# Reshaping a minibinder against a J domain-containing protein

The starting design is a 63-residue minibinder that lays two helices against its target, a J domain-containing protein from the Bacteroidota/Chlorobiota group. All structures and outcomes here come from comparing computed models of the complex, not from measurement.

Target sequence: MKDYYKILGVKRTATQEEIKKAFYQLAKIYHPDASQGNPRSKEIFYEINEAYQVLGKLETRLKYSIEYQKYLLQNQAGKLNGVSRGGRT

Starting design: SMLLRKMAAIEEPIAILLKEARKVLRKLKKVPPGGKEAKILEKEKKKIENKGVFLESQYISLI

Modelled complex:
Amino acid sequence: MKDYYKILGVKRTATQEEIKKAFYQLAKIYHPDASQGNPRSKEIFYEINEAYQVLGKLETRLKYSIEYQKYLLQNQAGKLNGVSRGGRT
Amino acid sequence: SMLLRKMAAIEEPIAILLKEARKVLRKLKKVPPGGKEAKILEKEKKKIENKGVFLESQYISLI
């Protein structure tokens, strides 16, 4: 499951204002007009837009929090069963 | 099971908050933008945003 907070480079406790600021700063860098068609910048631009479509609106952000919490709890149960990749790299 | 109880305890406050958010957002669609009633509803929306951030911080402390 994608971590949209990591994609925007903000804390999970970020305010809506901080999320908006982070999005527009990244969009300014990776916008197609600024990147001159660079394929990596285009990919990053799509990802930051996806992240902002979820985190930039109150309803979608709350839905994402519910789904992400479920994902983490399921993944935590898997770690207790003897497989862990999180946090070591 | 213990895992199901933990999931229910975490999800319920955010699910209640989502229902509150939907009510406020629905009311905002029905009032003139920038009016007195819209300004009151925007303050309620902001309170809901802040509660969501607080719940997120509490959830992080559980994991």

On the binder's first helix, Met7, Ile14, Leu17, Leu18 and Ala21 cover a hydrophobic strip formed by target Leu58, Leu62, Ile66 and Leu73. Binder Glu11 and Arg22 form salt bridges with target Lys70 and Glu59, respectively. On the second helix, Glu49 rests against target Gln16 and Leu58, Val53 against target Thr13, and Tyr59 against target Gln69, while Glu56 and Ile60 meet target Arg12.

Each mutant is built from and compared with the parent sequence, meaning the best design so far.

## Mutant 1

Q: What does I48V+Y59K do to the starting design?

A: Predicted binding is weaker. Binder Val48 still touches target Leu58, and Lys59 stays against target Gln69, hydrogen bonding to it and to target Ser65. The tyrosine's bond to the Gln69 backbone is gone, however. The new polar contacts may not repay the loss of an aromatic ring and a little hydrophobic bulk.

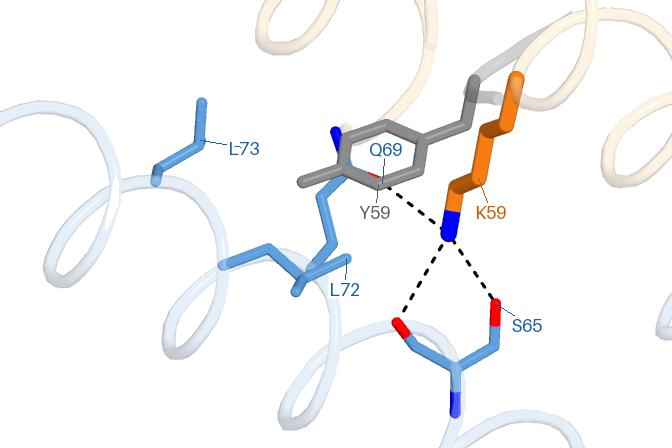
Y59K near target Ser65 and Gln69, with the old side chain in gray, the new one in orange and target residues in blue. Only one of the repeated predictions is pictured each time, with dashes for its possible hydrogen bonds; the text counts only contacts that most of the models share.

## Mutant 2

Q: How does E49L+E56Q fare?

A: It is strongly disfavored by the calculation, which finds no reliable placement for the binder. In the parent sequence, Glu49 lies against target Gln16 and Leu58, while Glu56 pairs with target Arg12 and hydrogen bonds to target Ser65. Glutamine cannot form that salt bridge, a plausible cost, though either substitution could be responsible.

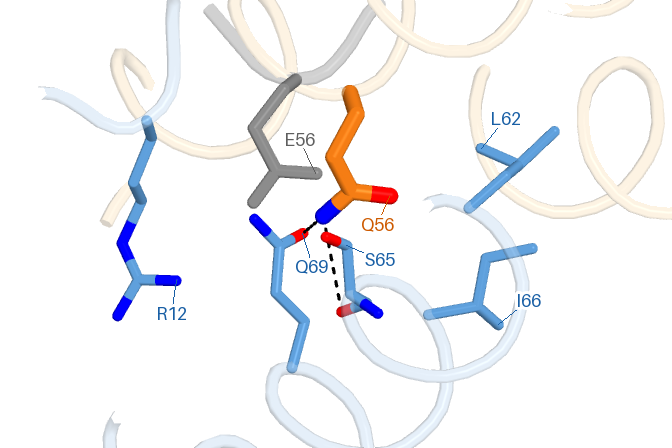
E56Q with target Arg12, Leu62 and Ser65.

## Mutant 3

Q: What happens with L17Y+K46H?

A: Predicted binding is much weaker, and the binder's position becomes uncertain. Binder Leu17 normally sits on target Leu62, and Lys46 pairs with target Glu17. Tyrosine may be too bulky for the first site, and histidine, shorter and mostly neutral, may replace lysine poorly at the second.

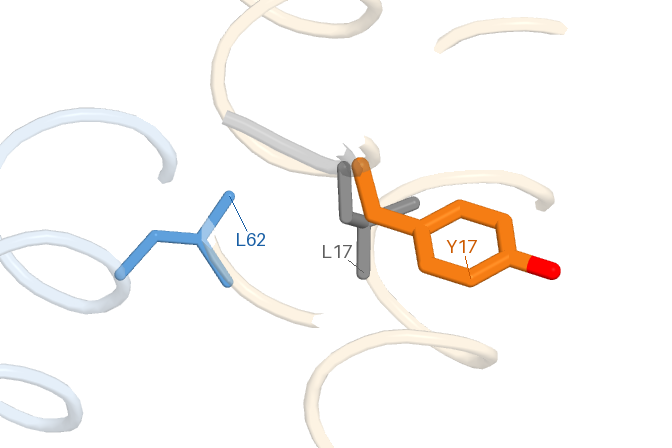
L17Y beside target Leu62, with the mutant laid onto the earlier design's pose.

## Mutant 4

Q: What is the effect of E11D+E49I?

A: The pair is computed to be highly unfavorable, leaving no dependable model of the new contacts. Aspartate shortens the binder side chain that reaches target Lys70, and isoleucine puts a branched, nonpolar group beside target Gln16 and Leu58. As in mutant 2, a hydrophobic residue at position 49 accompanies a large loss.

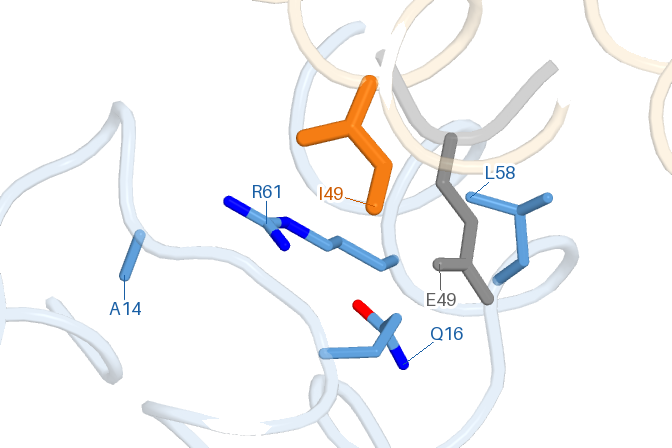
E49I with target Gln16, Leu58 and Arg61.

## Mutant 5

Q: How does L3M+E11Y compare with the parent sequence?

A: Predicted binding is essentially unchanged, so the parent sequence stays. Binder position 3 has no consistent target contact with either residue. Tyr11 gives up the salt bridge to target Lys70 but lies against that lysine and target Ile66, so added packing may offset the lost charge pair.

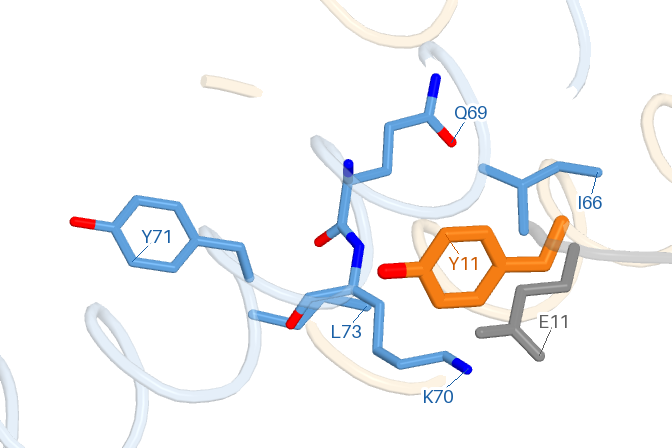
E11Y with target Ile66, Lys70 and Leu73.

## Mutant 6

Q: What follows from M7V+R22Y?

A: The calculation strongly disfavors it and cannot settle on a bound arrangement. Valine has less reach than binder Met7, which touches target Leu73. Tyrosine lacks the charge with which binder Arg22 pairs with target Glu59. Either loss could matter.

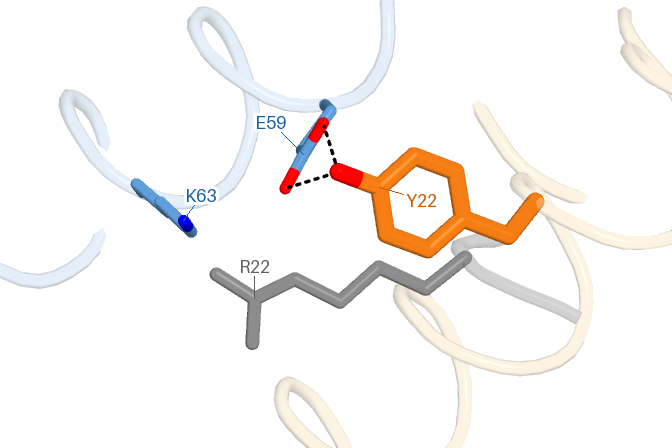
R22Y beside target Glu59 and Lys63.

## Mutant 7

Q: How does V53I+I60M turn out?

A: Predicted binding is stronger, and this becomes the parent sequence. Binder Ile53 keeps valine's contact with target Thr13 and extends to Thr15 in the same loop, while Met60 stays on target Arg12. Fuller coverage of this loop may explain the gain, which comes even though binder Lys46 loses its salt bridge to target Glu17.

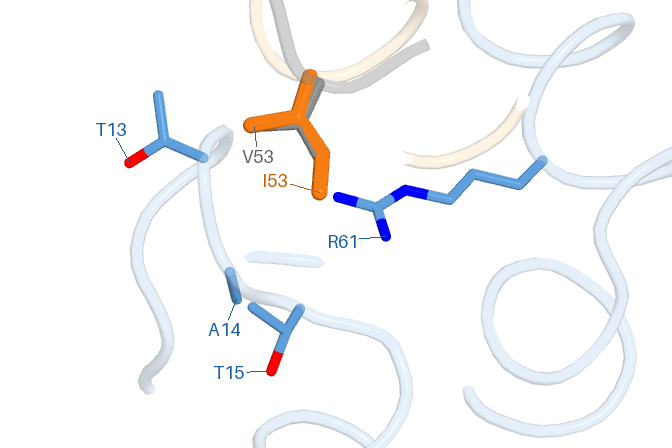
V53I with target Thr13, Ala14, Thr15 and Arg61.

## Mutant 8

Q: What does E49M+G52I do to the new parent sequence?

A: It is computed to be very unfavorable, with no trustworthy pose. Methionine removes the binder's charge near target Gln16 and Leu58. Binder Gly52 only grazes target Leu62, but it faces the interface, so a branched side chain there may crowd the two proteins apart.

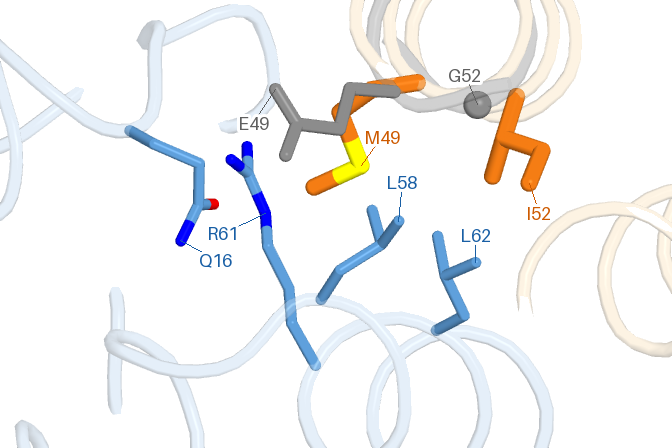
E49M+G52I with target Gln16, Leu58, Arg61 and Leu62.

## Mutant 9

Q: Where does K45R+E56W lead?

A: To far weaker predicted binding and an unresolved pose. Binder Lys45 only brushes target Leu58, and arginine preserves its charge. The likelier cause is tryptophan, a large neutral ring replacing the binder carboxylate that engages target Arg12 and Ser65.

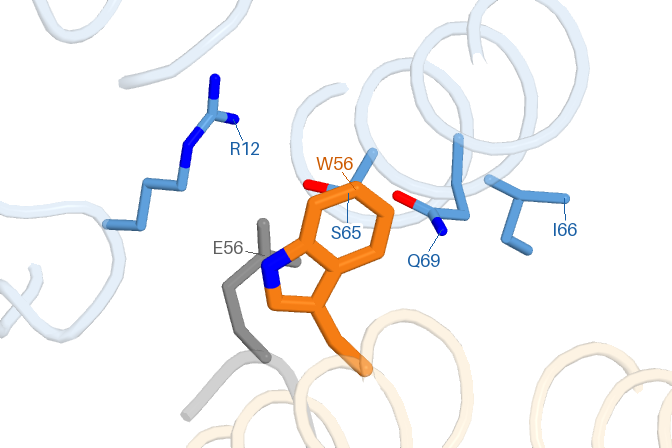
E56W with target Arg12, Ser65, Ile66 and Gln69.

## Mutant 10

Q: What comes of S1E+M7F?

A: The calculation disfavors it. Binder position 1 skims target Leu80 before and after, and Phe7 meets target Leu73 and Gln76 as methionine does in the parent sequence. Nearby, binder Leu4 loses target Gln76 and Glu11 loses its salt bridge to target Lys70, suggesting that the rigid ring may disturb its neighbors.

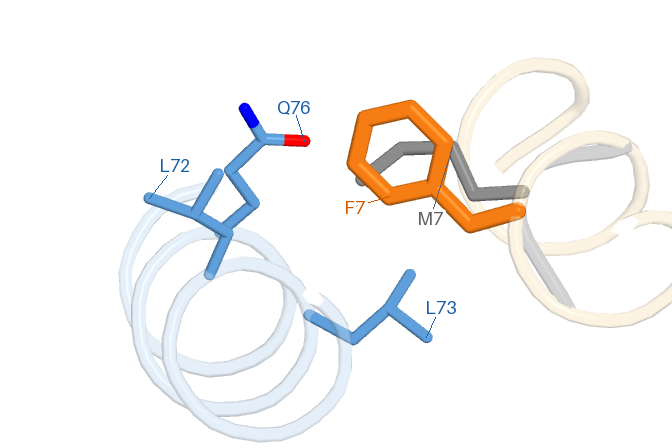
M7F with target Leu72, Leu73 and Gln76.

## Mutant 11

Q: How does the design respond to L4E+G52L?

A: Predicted binding is much weaker. In the parent sequence, Leu4 nestles among target Leu73, Gln76, Ala77 and Leu80, whereas glutamate makes no lasting contact. Binder Leu52 does reach target Leu58 and Leu62, but the binder shifts, trading contacts along its first helix. Filling the space above a glycine does not guarantee a better fit.

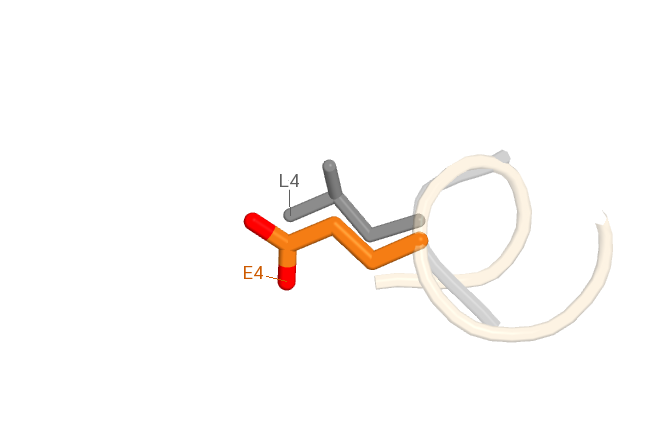
L4E, with the old binder laid onto the new pose and no target residue close enough to draw.

## Mutant 12

Q: What is the outcome of R22F+M60Q?

A: This mutant is computed to be strongly unfavorable. Binder Phe22 still touches target Glu59 but cannot form arginine's salt bridge, and the more polar Gln60 remains on target Arg12. Removing the positive charge near target Lys63 does not compensate, nor does the restored pairing of binder Lys46 with target Glu17. The lost Arg22 bridge is a plausible cause, as in mutant 6.

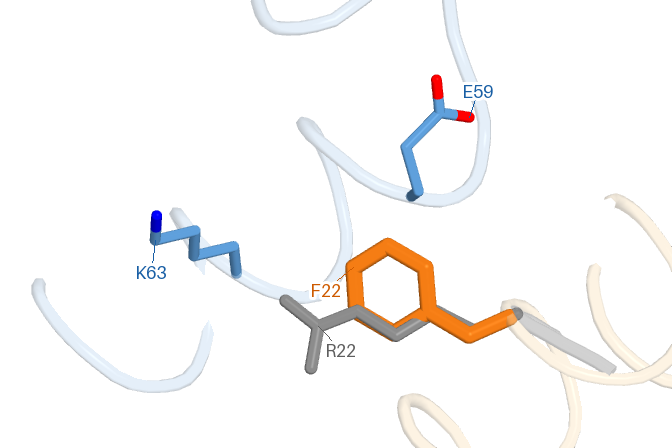
R22F beside target Glu59 and Lys63.

## Mutant 13

Q: What about S1E+L4F?

A: Predicted binding is weaker. Binder Phe4 retains target Leu73, Gln76 and Ala77 but not Leu80, which Glu1 also fails to hold. Binder Met7 loses target Gln76 as well. The ring may fit this end of the interface less well than leucine, although S1E, shared with mutant 10, could contribute.

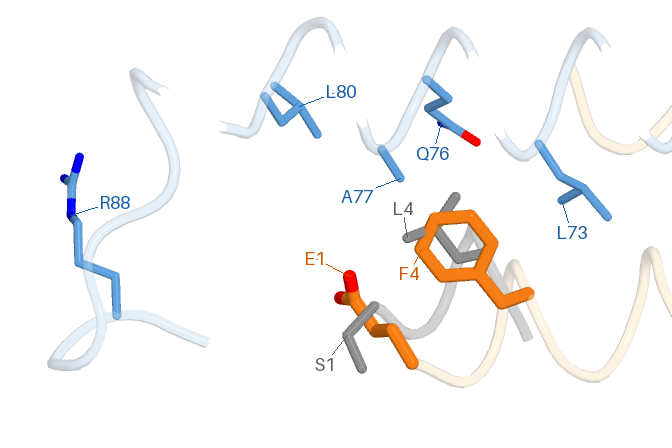
S1E+L4F with target Leu73, Gln76, Ala77 and Leu80.

## Mutant 14

Q: How does G52L+E56Y perform?

A: It is heavily disfavored by the calculation, and no convincing pose emerges. Leucine adds bulk where binder Gly52 just meets target Leu62, and tyrosine removes the charge that pairs with target Arg12. The positions lie a helical turn apart, so both substitutions may crowd the same patch.

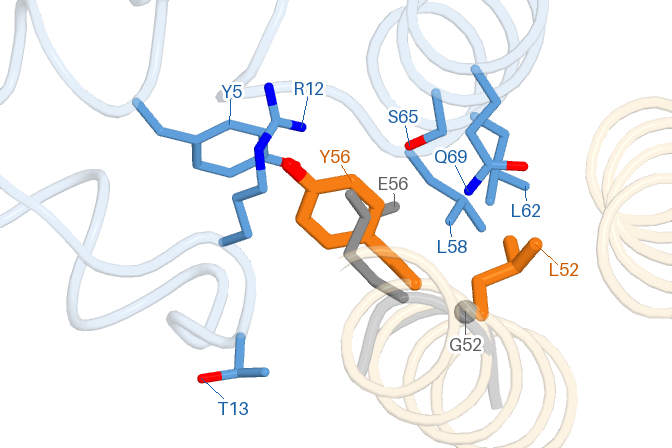
G52L+E56Y near target Arg12, Leu58, Leu62 and Ser65, with the mutant laid onto the earlier design's pose.

## Mutant 15

Q: What does L18K+L25Y bring?

A: Predicted binding stays about level, and the substitutions are not kept. Binder Lys18 holds on to target Glu59 and Leu62 but drops leucine's contacts with Lys63 and Ile66. Binder Leu25 hardly reaches target Glu59, whereas Tyr25 hydrogen bonds to the backbone of target Leu58. The binder also shifts, and the gains and losses appear to cancel.

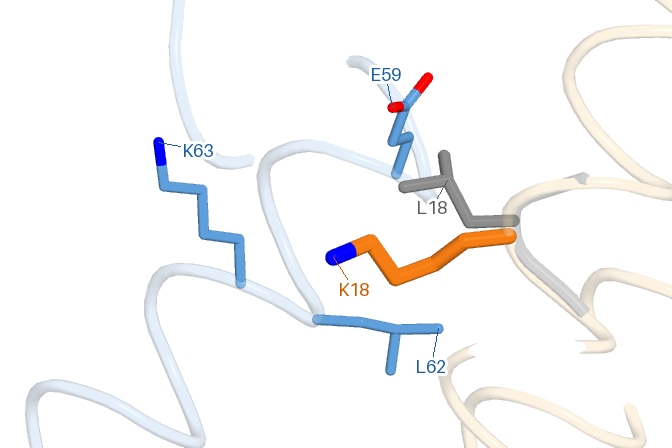
L18K near target Glu59, Leu62 and Lys63, with the old binder laid onto the new pose.

## Mutant 16

Q: What is the result of A21H+A38G?

A: The calculation favors it, and it becomes the parent sequence. Binder His21 offers target Leu58 a larger surface than alanine, while position 38 has no stable target contact before or after. The pose shifts, bringing binder Met7, Ile14 and Leu18 onto target Lys70, Leu62 and Leu58, respectively, as Leu4 leaves target Gln76, Ala77 and Leu80. Closer seating on the hydrophobic strip may explain the gain, but neither substitution can be credited alone.

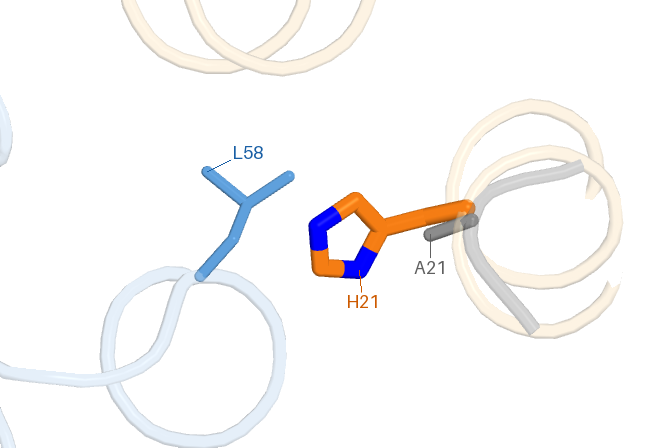
A21H beside target Leu58, with the old binder laid onto the new pose.

## Mutant 17

Q: How does E49R+I53V affect this parent sequence?

A: Predicted binding is weaker. Binder Glu49 rests on target Leu58, whereas Arg49 only skims it and target Gln16. Valine at binder position 53 keeps target Arg61 but loses Thr13 and Thr15, and Met7 slips off target Lys70. This fits a role for isoleucine in covering the loop, though the charge reversal may also cost something.

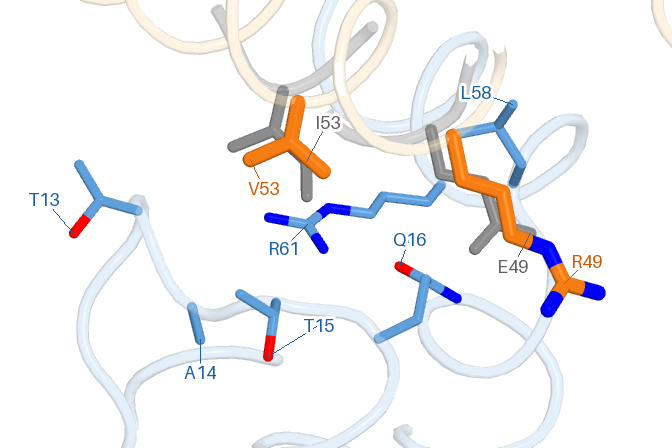
E49R+I53V with target Thr13, Thr15, Gln16, Leu58 and Arg61.

## Mutant 18

Q: What does E56Y+Y59N do?

A: It is computed to be highly unfavorable. In the current pose, binder Glu56 forms a salt bridge with target Arg61 and hydrogen bonds to target Tyr5 and Ser65, whereas Tyr56 merely leans on Ser65. Binder Asn59 loses the tyrosine's contacts with target Ile66 and Gln69. Binder Leu18 and Met60 also lose contacts, suggesting that the disruption spreads.

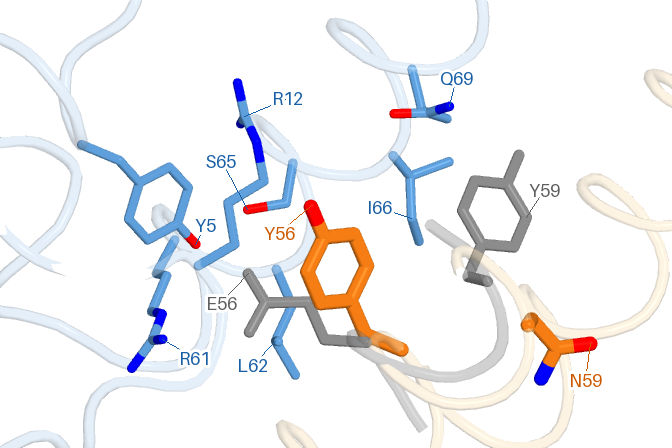
E56Y+Y59N with target Tyr5, Arg61, Ser65, Ile66 and Gln69.

## The final design and what the target wants

The best design is mutant 16, which carries A21H+A38G+V53I+I60M. Its interface is modelled with confidence, and its predicted binding is much stronger than the starting design's.

Final design: SMLLRKMAAIEEPIAILLKEHRKVLRKLKKVPPGGKEGKILEKEKKKIENKGIFLESQYMSLI

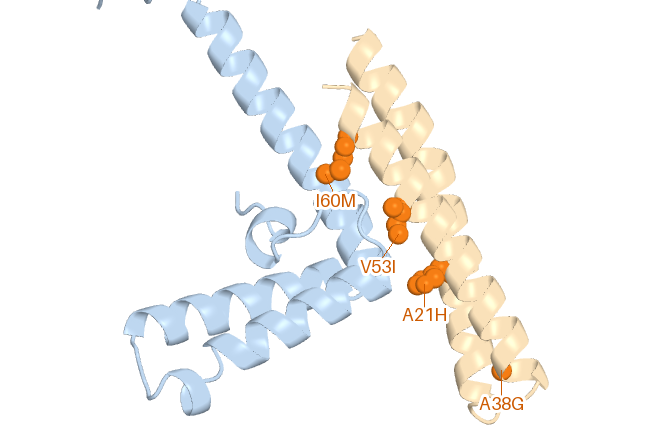
The whole final complex, with the target in pale blue, the binder in pale orange and side chains that differ from the start as orange spheres.

The predictions favor nonpolar coverage of target Leu58, Leu62, Ile66 and Leu73, supplied by binder Leu3, Met7, Ile14 and Leu18, with the His21 ring on Leu58. Alongside this strip, binder Glu11, Arg22 and Lys46 pair with target Lys70, Glu59 and Glu17. The positive charge at position 22 appears most worth keeping, since the other bridges can each be lost without a net penalty.

On the binder's second helix, the predictions favor isoleucine at 53 against target Thr13 and Thr15, an aromatic ring at 59 over target Ile66 and Gln69, and methionine at 60 along target Arg12. They also favor glutamate at 49 and especially at 56, where it engages target Tyr5, Arg61 and Ser65.

Because the substitutions come in pairs, lessons about single positions remain inferences. With that caution, the patterns to avoid in the binder are a neutral or aromatic residue at 56, a hydrophobic residue at 49, an aromatic replacement for Arg22, and a bulky side chain in place of Gly52.